Round by round: a minibinder for a DUF3368 domain-containing protein from Chloroflexota

The target is a DUF3368 domain-containing protein from Chloroflexota, and the binder is an 85-residue minibinder.

Target sequence: MSVVSNAGPLIALGTINQLHLLHVLYESVLIPPTVLIETTRRDNEIARQIKTSTWLQVRAPQDNAEVERLRFWLDAGESEALVLARELGATLLIDERRGRTIAETYNVPITGTVGILIAAKQNGNLETITPLLDEMMRTGVRLSQRLYNTARKIVGESQELG

Starting binder: DDDDLIFKKALQRLINKILFFASDDDDMSEEEQLEDLKEIAKKIGKKLKDPKQRQKFRDLIKKLDESEDAEEAIDAVTEFIRKNR

Co-folded model of the target and the binder:
């Protein structure tokens, strides 16, 4: 099973020090060149984590015409990631709504950052996800209250008064 | 075995769908969310080969048809996921 990641989820996972979960869950983890540039442009901790993650493969999509057509709706990283995922028959890791909608039109399977955390718990790689969700919010990774509550219900970590 | 792997992927697809509903605050009405969830459950169920697993999805679809709003439907899917993983 392969996954192609957009920049946002890499940054989110890196911010909570869980980037390694991608390597645990997937046989191959790929990013387009634009995503590599976007996530390593600044000399910061996220860039260091990505650069030292030797299991990340950088690969450009082949269908440049389709990438260019998608640029009408999506940024460069998203367009490259979606086309690459389609070419490889891989899952697309993306949190952005428009990218998710277009990927569904292309019949590209999608997941998001929170989906990675849930999959990791279900696979036995995480005991709980709630502390990681809390850390996402504390460190400024955007996470709606509805998404937080829904994720916890799915994995049986919700607190109910009752 | 192959049937169990297919079923596990089906559950993951349902999970990702309800997570996407939860992350998109403003664009889809509750009625649209409910209809979309029913449609995806039907598509997934048709791809299952094992009759028992197909029946589990038919039972889920029946519960979704009985649901009055998206919150009830999400709860039904969440319970289905918990019981079948």
């Amino acid at each position: 099973m392969s996954v192609v990641s957009n920049a946002g989820p890499l940054i989110a996972l890196g911010t909570i020090n869980q980037l390694h979960l991608l390597h645990v869950l997937y046989e191959s983890v790929l990013i387009p060149p634009t995503v590599l540039i976007e996530t390593t442009r600044r000399d910061n901790e996220i860039a260091r984590q990505i650069k030292t993650s030797t299991w990340l493969q950088v690969r450009a999509p082949q269908d440049n015409a389709e990438v260019e057509r998608l640029r009408f709706w999506l940024d460069a990283g998203e367009s490259e990631a979606l086309v690459l995922a389609r070419e490889l028959g891989a899952t697309l890791l993306i949190d952005e709504r428009r990218g998710r909608t277009i990927a569904e039109t292309y019949n590209v399977p999608i997941t998001g950052t929170v989906g990675i955390l849930i999959a990791a718990k279900q696979n036995g790689n995480l005991e709980t996800i709630t502390p990681l969700l809390d850390e996402m919010m504390r460190t400024g990774v955007r996470l709606s209250q509805r998404l937080y509550n829904t994720a916890r219900k799915i994995v049986g970590e919700s607190q109910e008064l009752g | 075995d192959d049937d169990d792997l297919i079923f596990k992927k089906a559950l993951q697809r349902l999970i990702n769908k309800i997570l996407f509903f939860a992350s998109d605050d403003d664009d889809m009405s509750e009625e649209e969310q409910l209809e979309d969830l029913k449609e995806i459950a039907k598509k997934i169920g048709k791809k299952l080969k094992d009759p028992k697993q197909r029946q589990k999805f038919r039972d889920l679809i029946k519960k979704l048809d009985e649901s009055e709003d998206a919150e009830e439907a999400i709860d039904a899917v969440t319970e289905f996921i918990r019981k079948n993983r």

Every structure and every outcome described here is a computer prediction, not a laboratory measurement.

1. The first round makes two edits to the starting design, D25E + R85N. The pair ranks better and becomes the running best. D25, in the loop after the binder's first helix, has no lasting contact with the target; E25 hydrogen-bonds to target S144 and lies against R146. At the far end of the chain, R85 only grazes Q122, I154 and V155, and N85 gives up even that. Binder Q12 also gains a hydrogen bond to target Q122. The longer acidic side chain probably helps by reaching the basic R146, but the edits were made together, so neither can claim the gain.

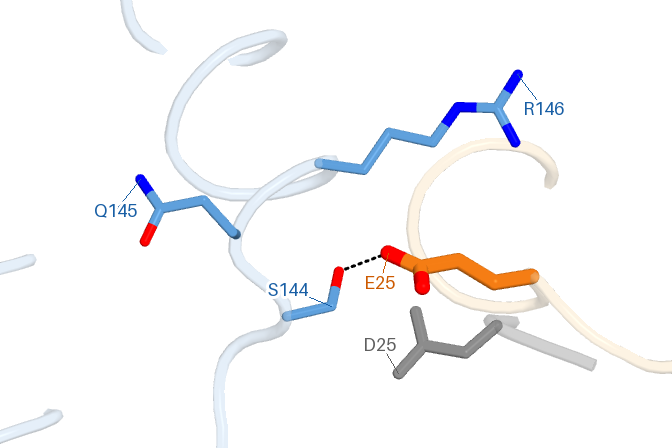
Close-up of D25E, with the old side chain in gray, the new one in orange and target residues S144, Q145 and R146 in blue. Here and below, any dashes link polar atoms that lie close in one sampled model; the text counts only contacts that most of the models share.

2. Next comes A22H, near the end of the first helix. It is predicted to weaken binding, so A22 stays. The alanine's backbone hydrogen-bonds to target S144, while its small side chain sits among R146, L147 and T150. H22 keeps all of this and adds a hydrogen bond to T150, so the contacts alone don't explain the loss. One possible reason is bulk: histidine is much larger than alanine, in a place that is already closely surrounded.

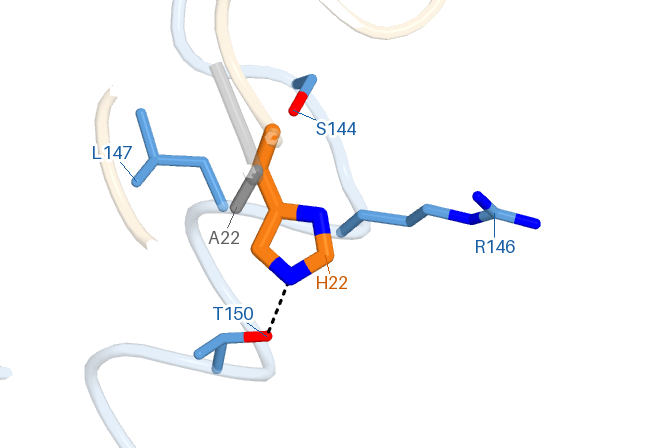
Close-up of A22H beside target residues S144, R146, L147 and T150.

3. This round pairs N16L + F20Y, both on the first helix. The modelled interface deteriorates, and the running best is unchanged. N16 hydrogen-bonds to target T111 and rests against it; L16 keeps the touch but cannot make the bond. F20 lies against R100, and Y20 still does, while its added hydroxyl brings a hydrogen bond to T101. The lost polar bond at T111 may outweigh the new one at T101, though the round cannot separate the two edits.

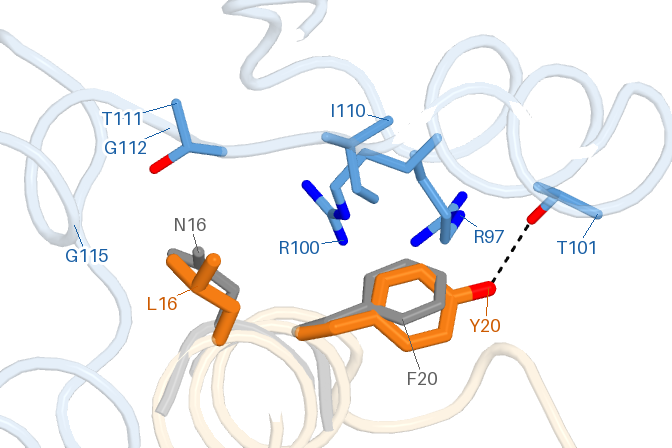
Close-up of N16L and F20Y with target residues R97, R100, T101, I110, T111, G112 and G115.

4. S23A changes a loop residue just past the first helix. It ranks about level with the running best, which is kept. S23 hydrogen-bonds to target R100. A23 has no polar group in its side chain to do so, and makes only slight contact with S144 and L147. The even result suggests that the serine's bond to R100 contributes little to the predicted binding.

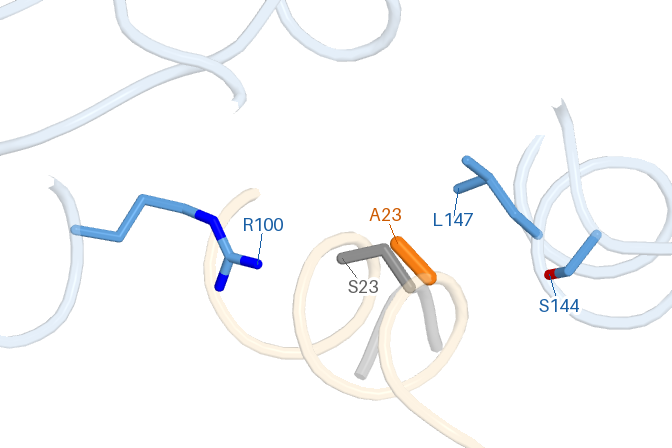
Close-up of S23A near target residues R100, S144 and L147.

5. E71D shortens an acidic side chain on the fourth helix. Predicted affinity hardly moves, and E71 remains. In the running best E71 just brushes target R146, whereas D71 forms a salt bridge with it, and binder I18 now also reaches I154. Opposite charges make the new pairing sensible, yet it brings no clear benefit. The contacts don't show why.

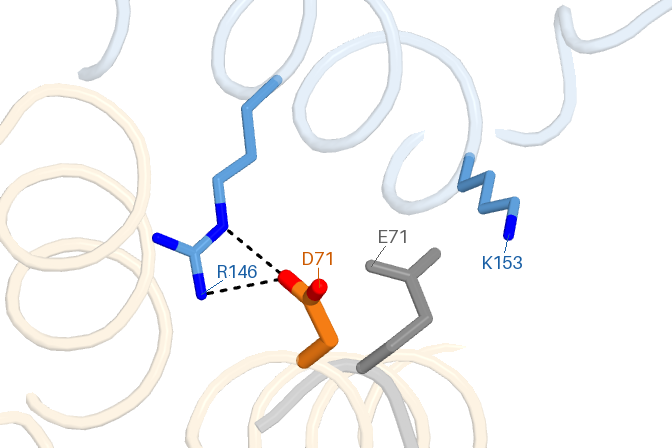
Close-up of E71D with target residues R146 and K153.

6. I15M + F20H alters two first-helix residues that face the target. The pair is expected to reduce affinity and is dropped. M15 still sits against target I118, as I15 did. H20 stays against R100 and adds a hydrogen bond to it. Elsewhere, Q12 loses its hydrogen bond to Q122, and L19 no longer rests on A151. A likely reason is that the more polar histidine suits this spot less well than phenylalanine, but the methionine may share the blame.

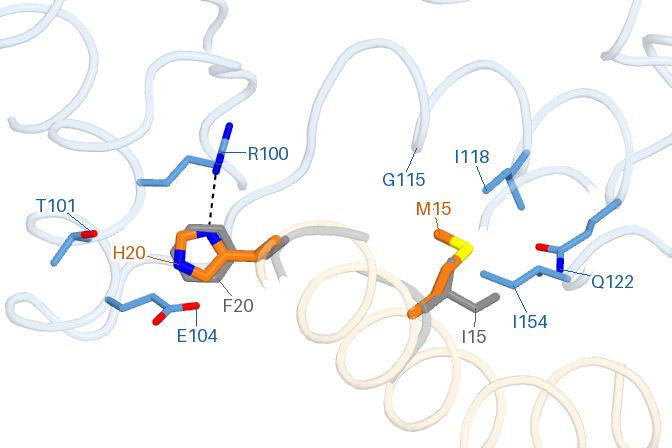
Close-up of I15M and F20H with target residues R100, T101, E104, G115, I118, Q122 and I154.

7. Q12N + S23H touches the first helix and the loop that follows it. The double edit ranks worse, so the running best stands. Q12 hydrogen-bonds to target Q122; N12, with the same amide on a shorter side chain, only skims it. S23 gives up its bond to R100, and H23 leans on L147 instead. Round 4 suggests that losing the R100 bond costs little by itself, so the shortened reach at position 12 is a plausible cause, as is the bulk of the histidine.

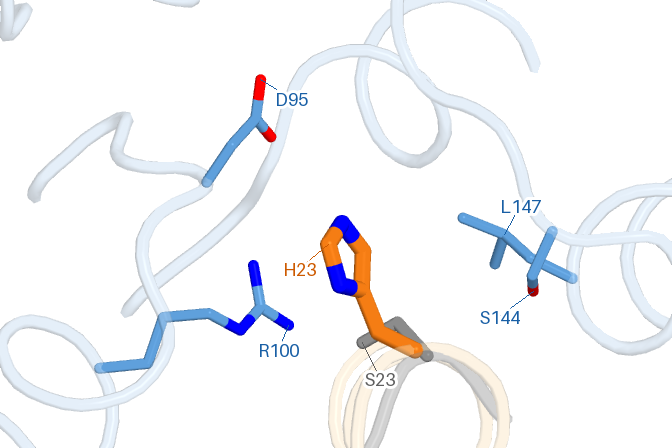
Close-up of S23H with target residues D95, R100, S144 and L147.

8. A22Y + E25L places a large aromatic residue at the end of the first helix and a greasy one in the loop. Binding is predicted to diminish sharply, and both edits are discarded. Y22 retains the backbone hydrogen bond to target S144 and the contacts with R146, L147 and T150. L25, however, loses E25's hydrogen bond to S144 and its contact with R146, leaving a backbone hydrogen bond to R97. Losing a negative charge beside R146 probably hurts, and tyrosine's size may too; the round cannot divide the damage.

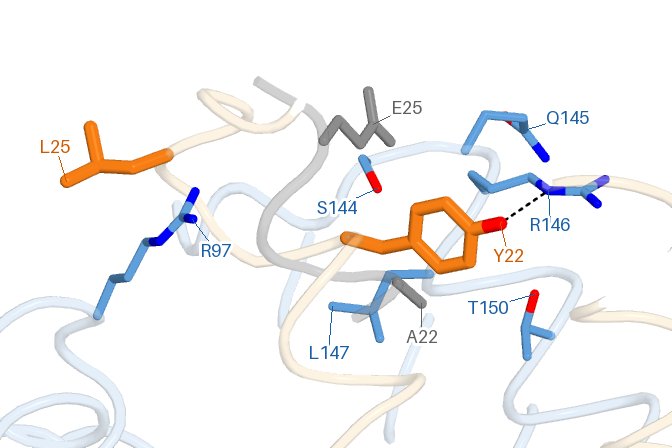
Close-up of A22Y and E25L with target residues R97, S144, Q145, R146, L147 and T150.

9. N16K + D27Y changes a polar residue on the first helix and an acidic one in the nearby loop. The result ranks far worse, and neither edit is carried forward. N16 loses its hydrogen bond to target T111, and K16 makes only passing contact with T91, I110 and T111. D27 holds R97 through a salt bridge, while Y27 has no lasting contact at all. L19 also comes away from A151. The missing negative charge opposite R97 is a likely contributor, but the lysine could be as much at fault.

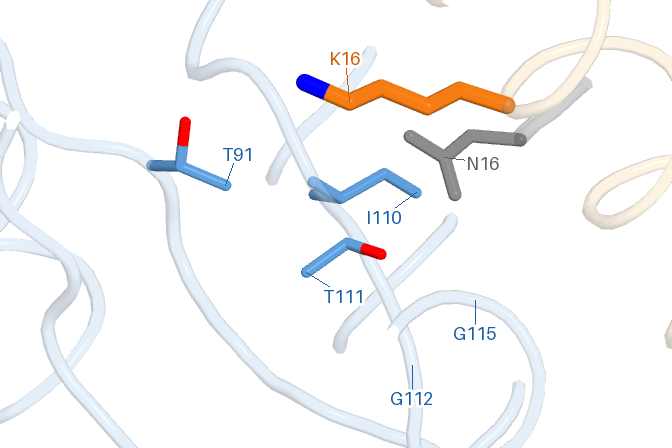
Close-up of N16K with target residues T91, I110, T111, G112 and G115.

10. T78V swaps a hydroxyl for a methyl group on the fourth helix. The modelled interface improves, and V78 joins the running best. Both T78 and V78 sit against target K153 and I154, so the neighbors are unchanged. Binder R82 also gains a hydrogen bond to the backbone of I154. Valine is about the size of threonine but less polar, which probably suits the contact with I154 better.

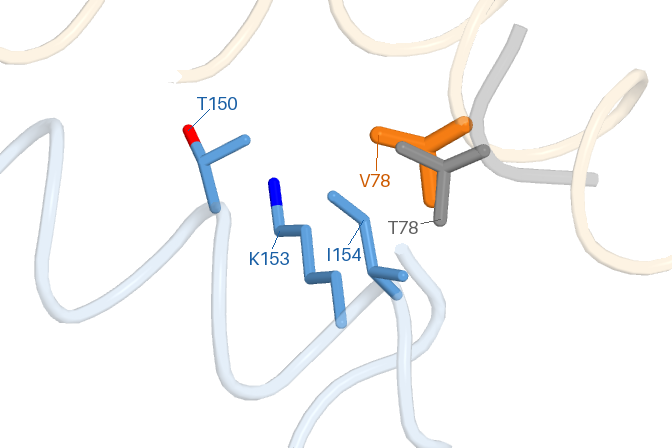
Close-up of T78V with target residues T150, K153 and I154.

11. I18F enlarges a nonpolar residue in the middle of the first helix. It is predicted to weaken binding, so I18 is retained. I18 rests against target T150; F18 does too, and also reaches I154, which binder I81 now touches as well. Against those gains, I15 loses its contact with I118 and S23 its hydrogen bond to R100. The bulky ring may fit only by disturbing its neighbors.

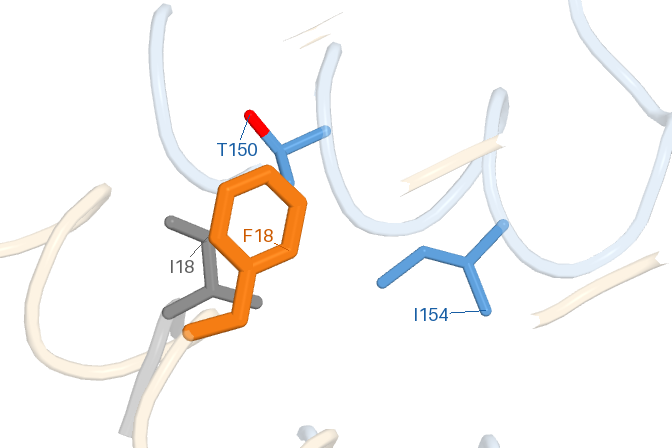
Close-up of I18F with target residues T150 and I154.

12. I18Q keeps to the same position but makes it polar. This time the predicted loss of affinity is large, and the running best is untouched. Where I18 sits firmly against target T150, Q18 has only slight contact with it and gains no hydrogen bond. R82 also loses its bond to the backbone of I154. Burying a polar amide without a partner is a probable cost here.

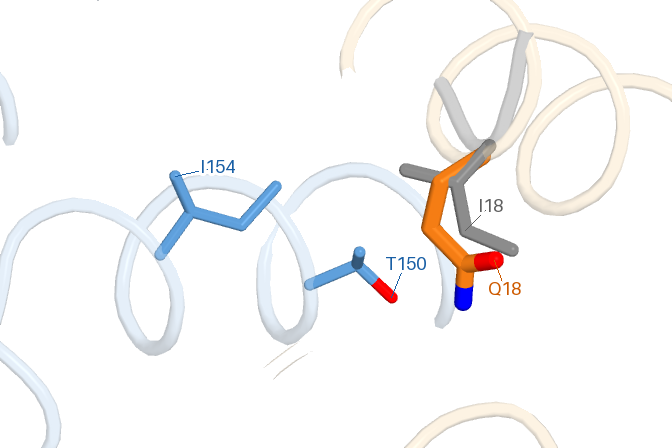
Close-up of I18Q with target residues T150 and I154.

13. K17Q removes a positive charge from the first helix. The edit is predicted to boost binding and becomes part of the running best. K17 forms a salt bridge with target E104, and Q17 replaces it with a hydrogen bond to the same residue. Giving up a charge pair might have been expected to hurt, and the contacts don't explain why it helps. They do show that an uncharged side chain can still engage E104.

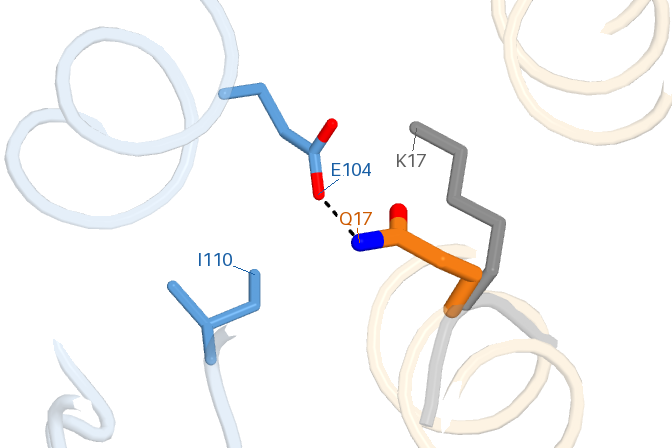
Close-up of K17Q with target residues E104 and I110.

14. Q33E adds a negative charge on the second helix. It comes out about even, so Q33 stays. Q33 has no lasting contact with the target, while E33 forms a salt bridge with R146. The backbones of F21 and A22 also gain hydrogen bonds to R146. In exchange, D26 loses its salt bridge with R97, and E71 loses its own with R146. The new charge pair seems to be offset by those it replaces.

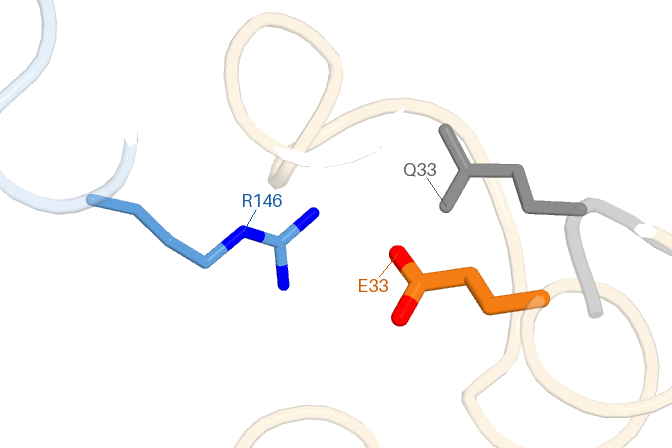
Close-up of Q33E with target residue R146.

15. V78I lengthens the side chain introduced in round 10. The variant ranks worse, leaving V78 in place. I78 still lies against target K153 and I154, but the surroundings shift. K9 gains contact with M1 and the backbone of F21 bonds to R146, while E25 comes close to the like-charged E96. N16 loses its contact with I110, Q17 its hydrogen bond to E104, and D26 its salt bridge with R97. The extra carbon may be slightly too large for this spot.

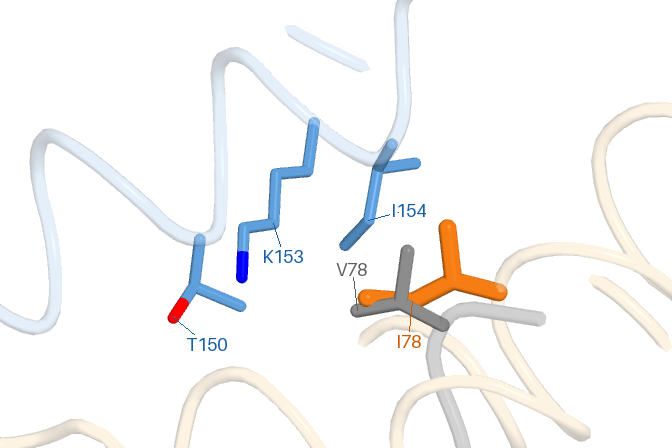
Close-up of V78I with target residues T150, K153 and I154.

16. A70E + I81M edits two positions on the fourth helix. Together they are expected to reduce affinity greatly, and both are rejected. A70 merely brushes target R146, whereas E70 forms a salt bridge with it; M81 keeps I81's contact with I154. K9 also meets M1, and the backbone of F21 bonds to R146. But E71 loses its salt bridge with R146, I74 its contact there, and Q17 its hydrogen bond to E104. The new charge may simply displace good contacts around R146, although the part played by methionine is unknown.

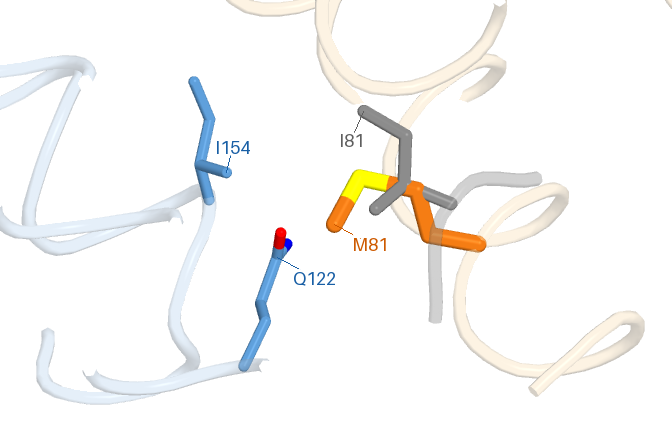
Close-up of I81M, with the old binder laid onto the new pose, and target residues Q122 and I154.

17. S29T adds a methyl group in the loop before the second helix. The ranking is essentially unchanged, and S29 is kept. Neither S29 nor T29 has a lasting contact with the target, though binder F20 now also touches D95. With the edited residue away from the interface, a neutral result is unsurprising.

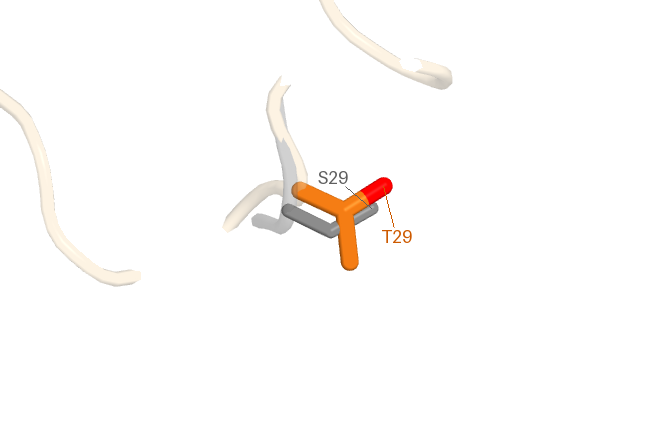
Close-up of S29T, where no target residue is near enough to be drawn.

The overall best is the design from round 13, which carries D25E, R85N, T78V and K17Q. It ranks far better than the starting design.

Final binder: DDDDLIFKKALQRLINQILFFASDEDDMSEEEQLEDLKEIAKKIGKKLKDPKQRQKFRDLIKKLDESEDAEEAIDAVVEFIRKNN

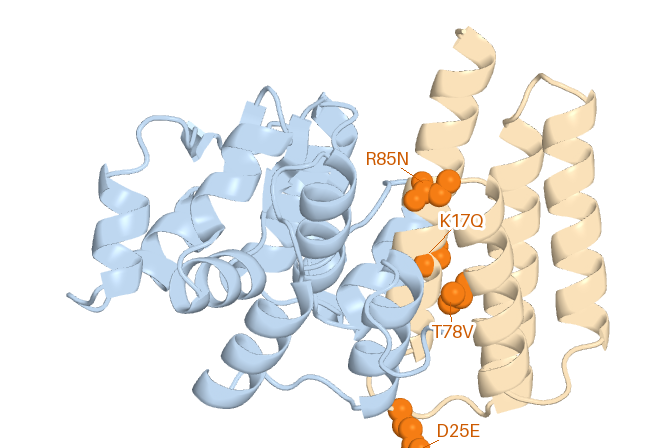
The whole final complex, with the target in pale blue, the binder in pale orange and the side chains that differ from the start as orange spheres.

What this target wants from a binder

The predictions favor a first helix with a nonpolar face. I15, I18 and L19 lie along a target surface that includes V114, I118, L147, T150, A151 and I154. Position 18 gives the clearest lesson, because it was tested alone: isoleucine is preferred to the larger phenylalanine, and strongly preferred to polar glutamine. F20 lies against R100, and both rounds that replaced it fared worse, though each also carried another edit.

Polar residues matter at the edges of that helix. N16 bonds to T111 and Q12 to Q122, and the rounds that changed them lost ground, again with a second edit present. At position 17, glutamine facing E104 is favored over lysine. Position 22 is best kept small: histidine alone is predicted to hurt, and tyrosine did badly in company with E25L.

The target's basic residues call for acidic partners. In the final model D26 pairs with R97, E30 and E71 with R146, and D75 with K153. More negative charge is not automatically better, since E71D and Q33E both gained a salt bridge to R146 without a clear benefit. E25 came in with a favorable pair of edits, but it shows no lasting contact in the final model, so its role remains uncertain.

On the fourth helix, V78 is favored over both threonine and isoleucine, which points to a compact, nonpolar side chain beside K153 and I154. I81 adds another nonpolar contact with I154, and R82 bonds to the backbone of K153 and I154. The predictions advise against bulk at position 22, polarity at position 18, and new charges that disturb contacts already in place.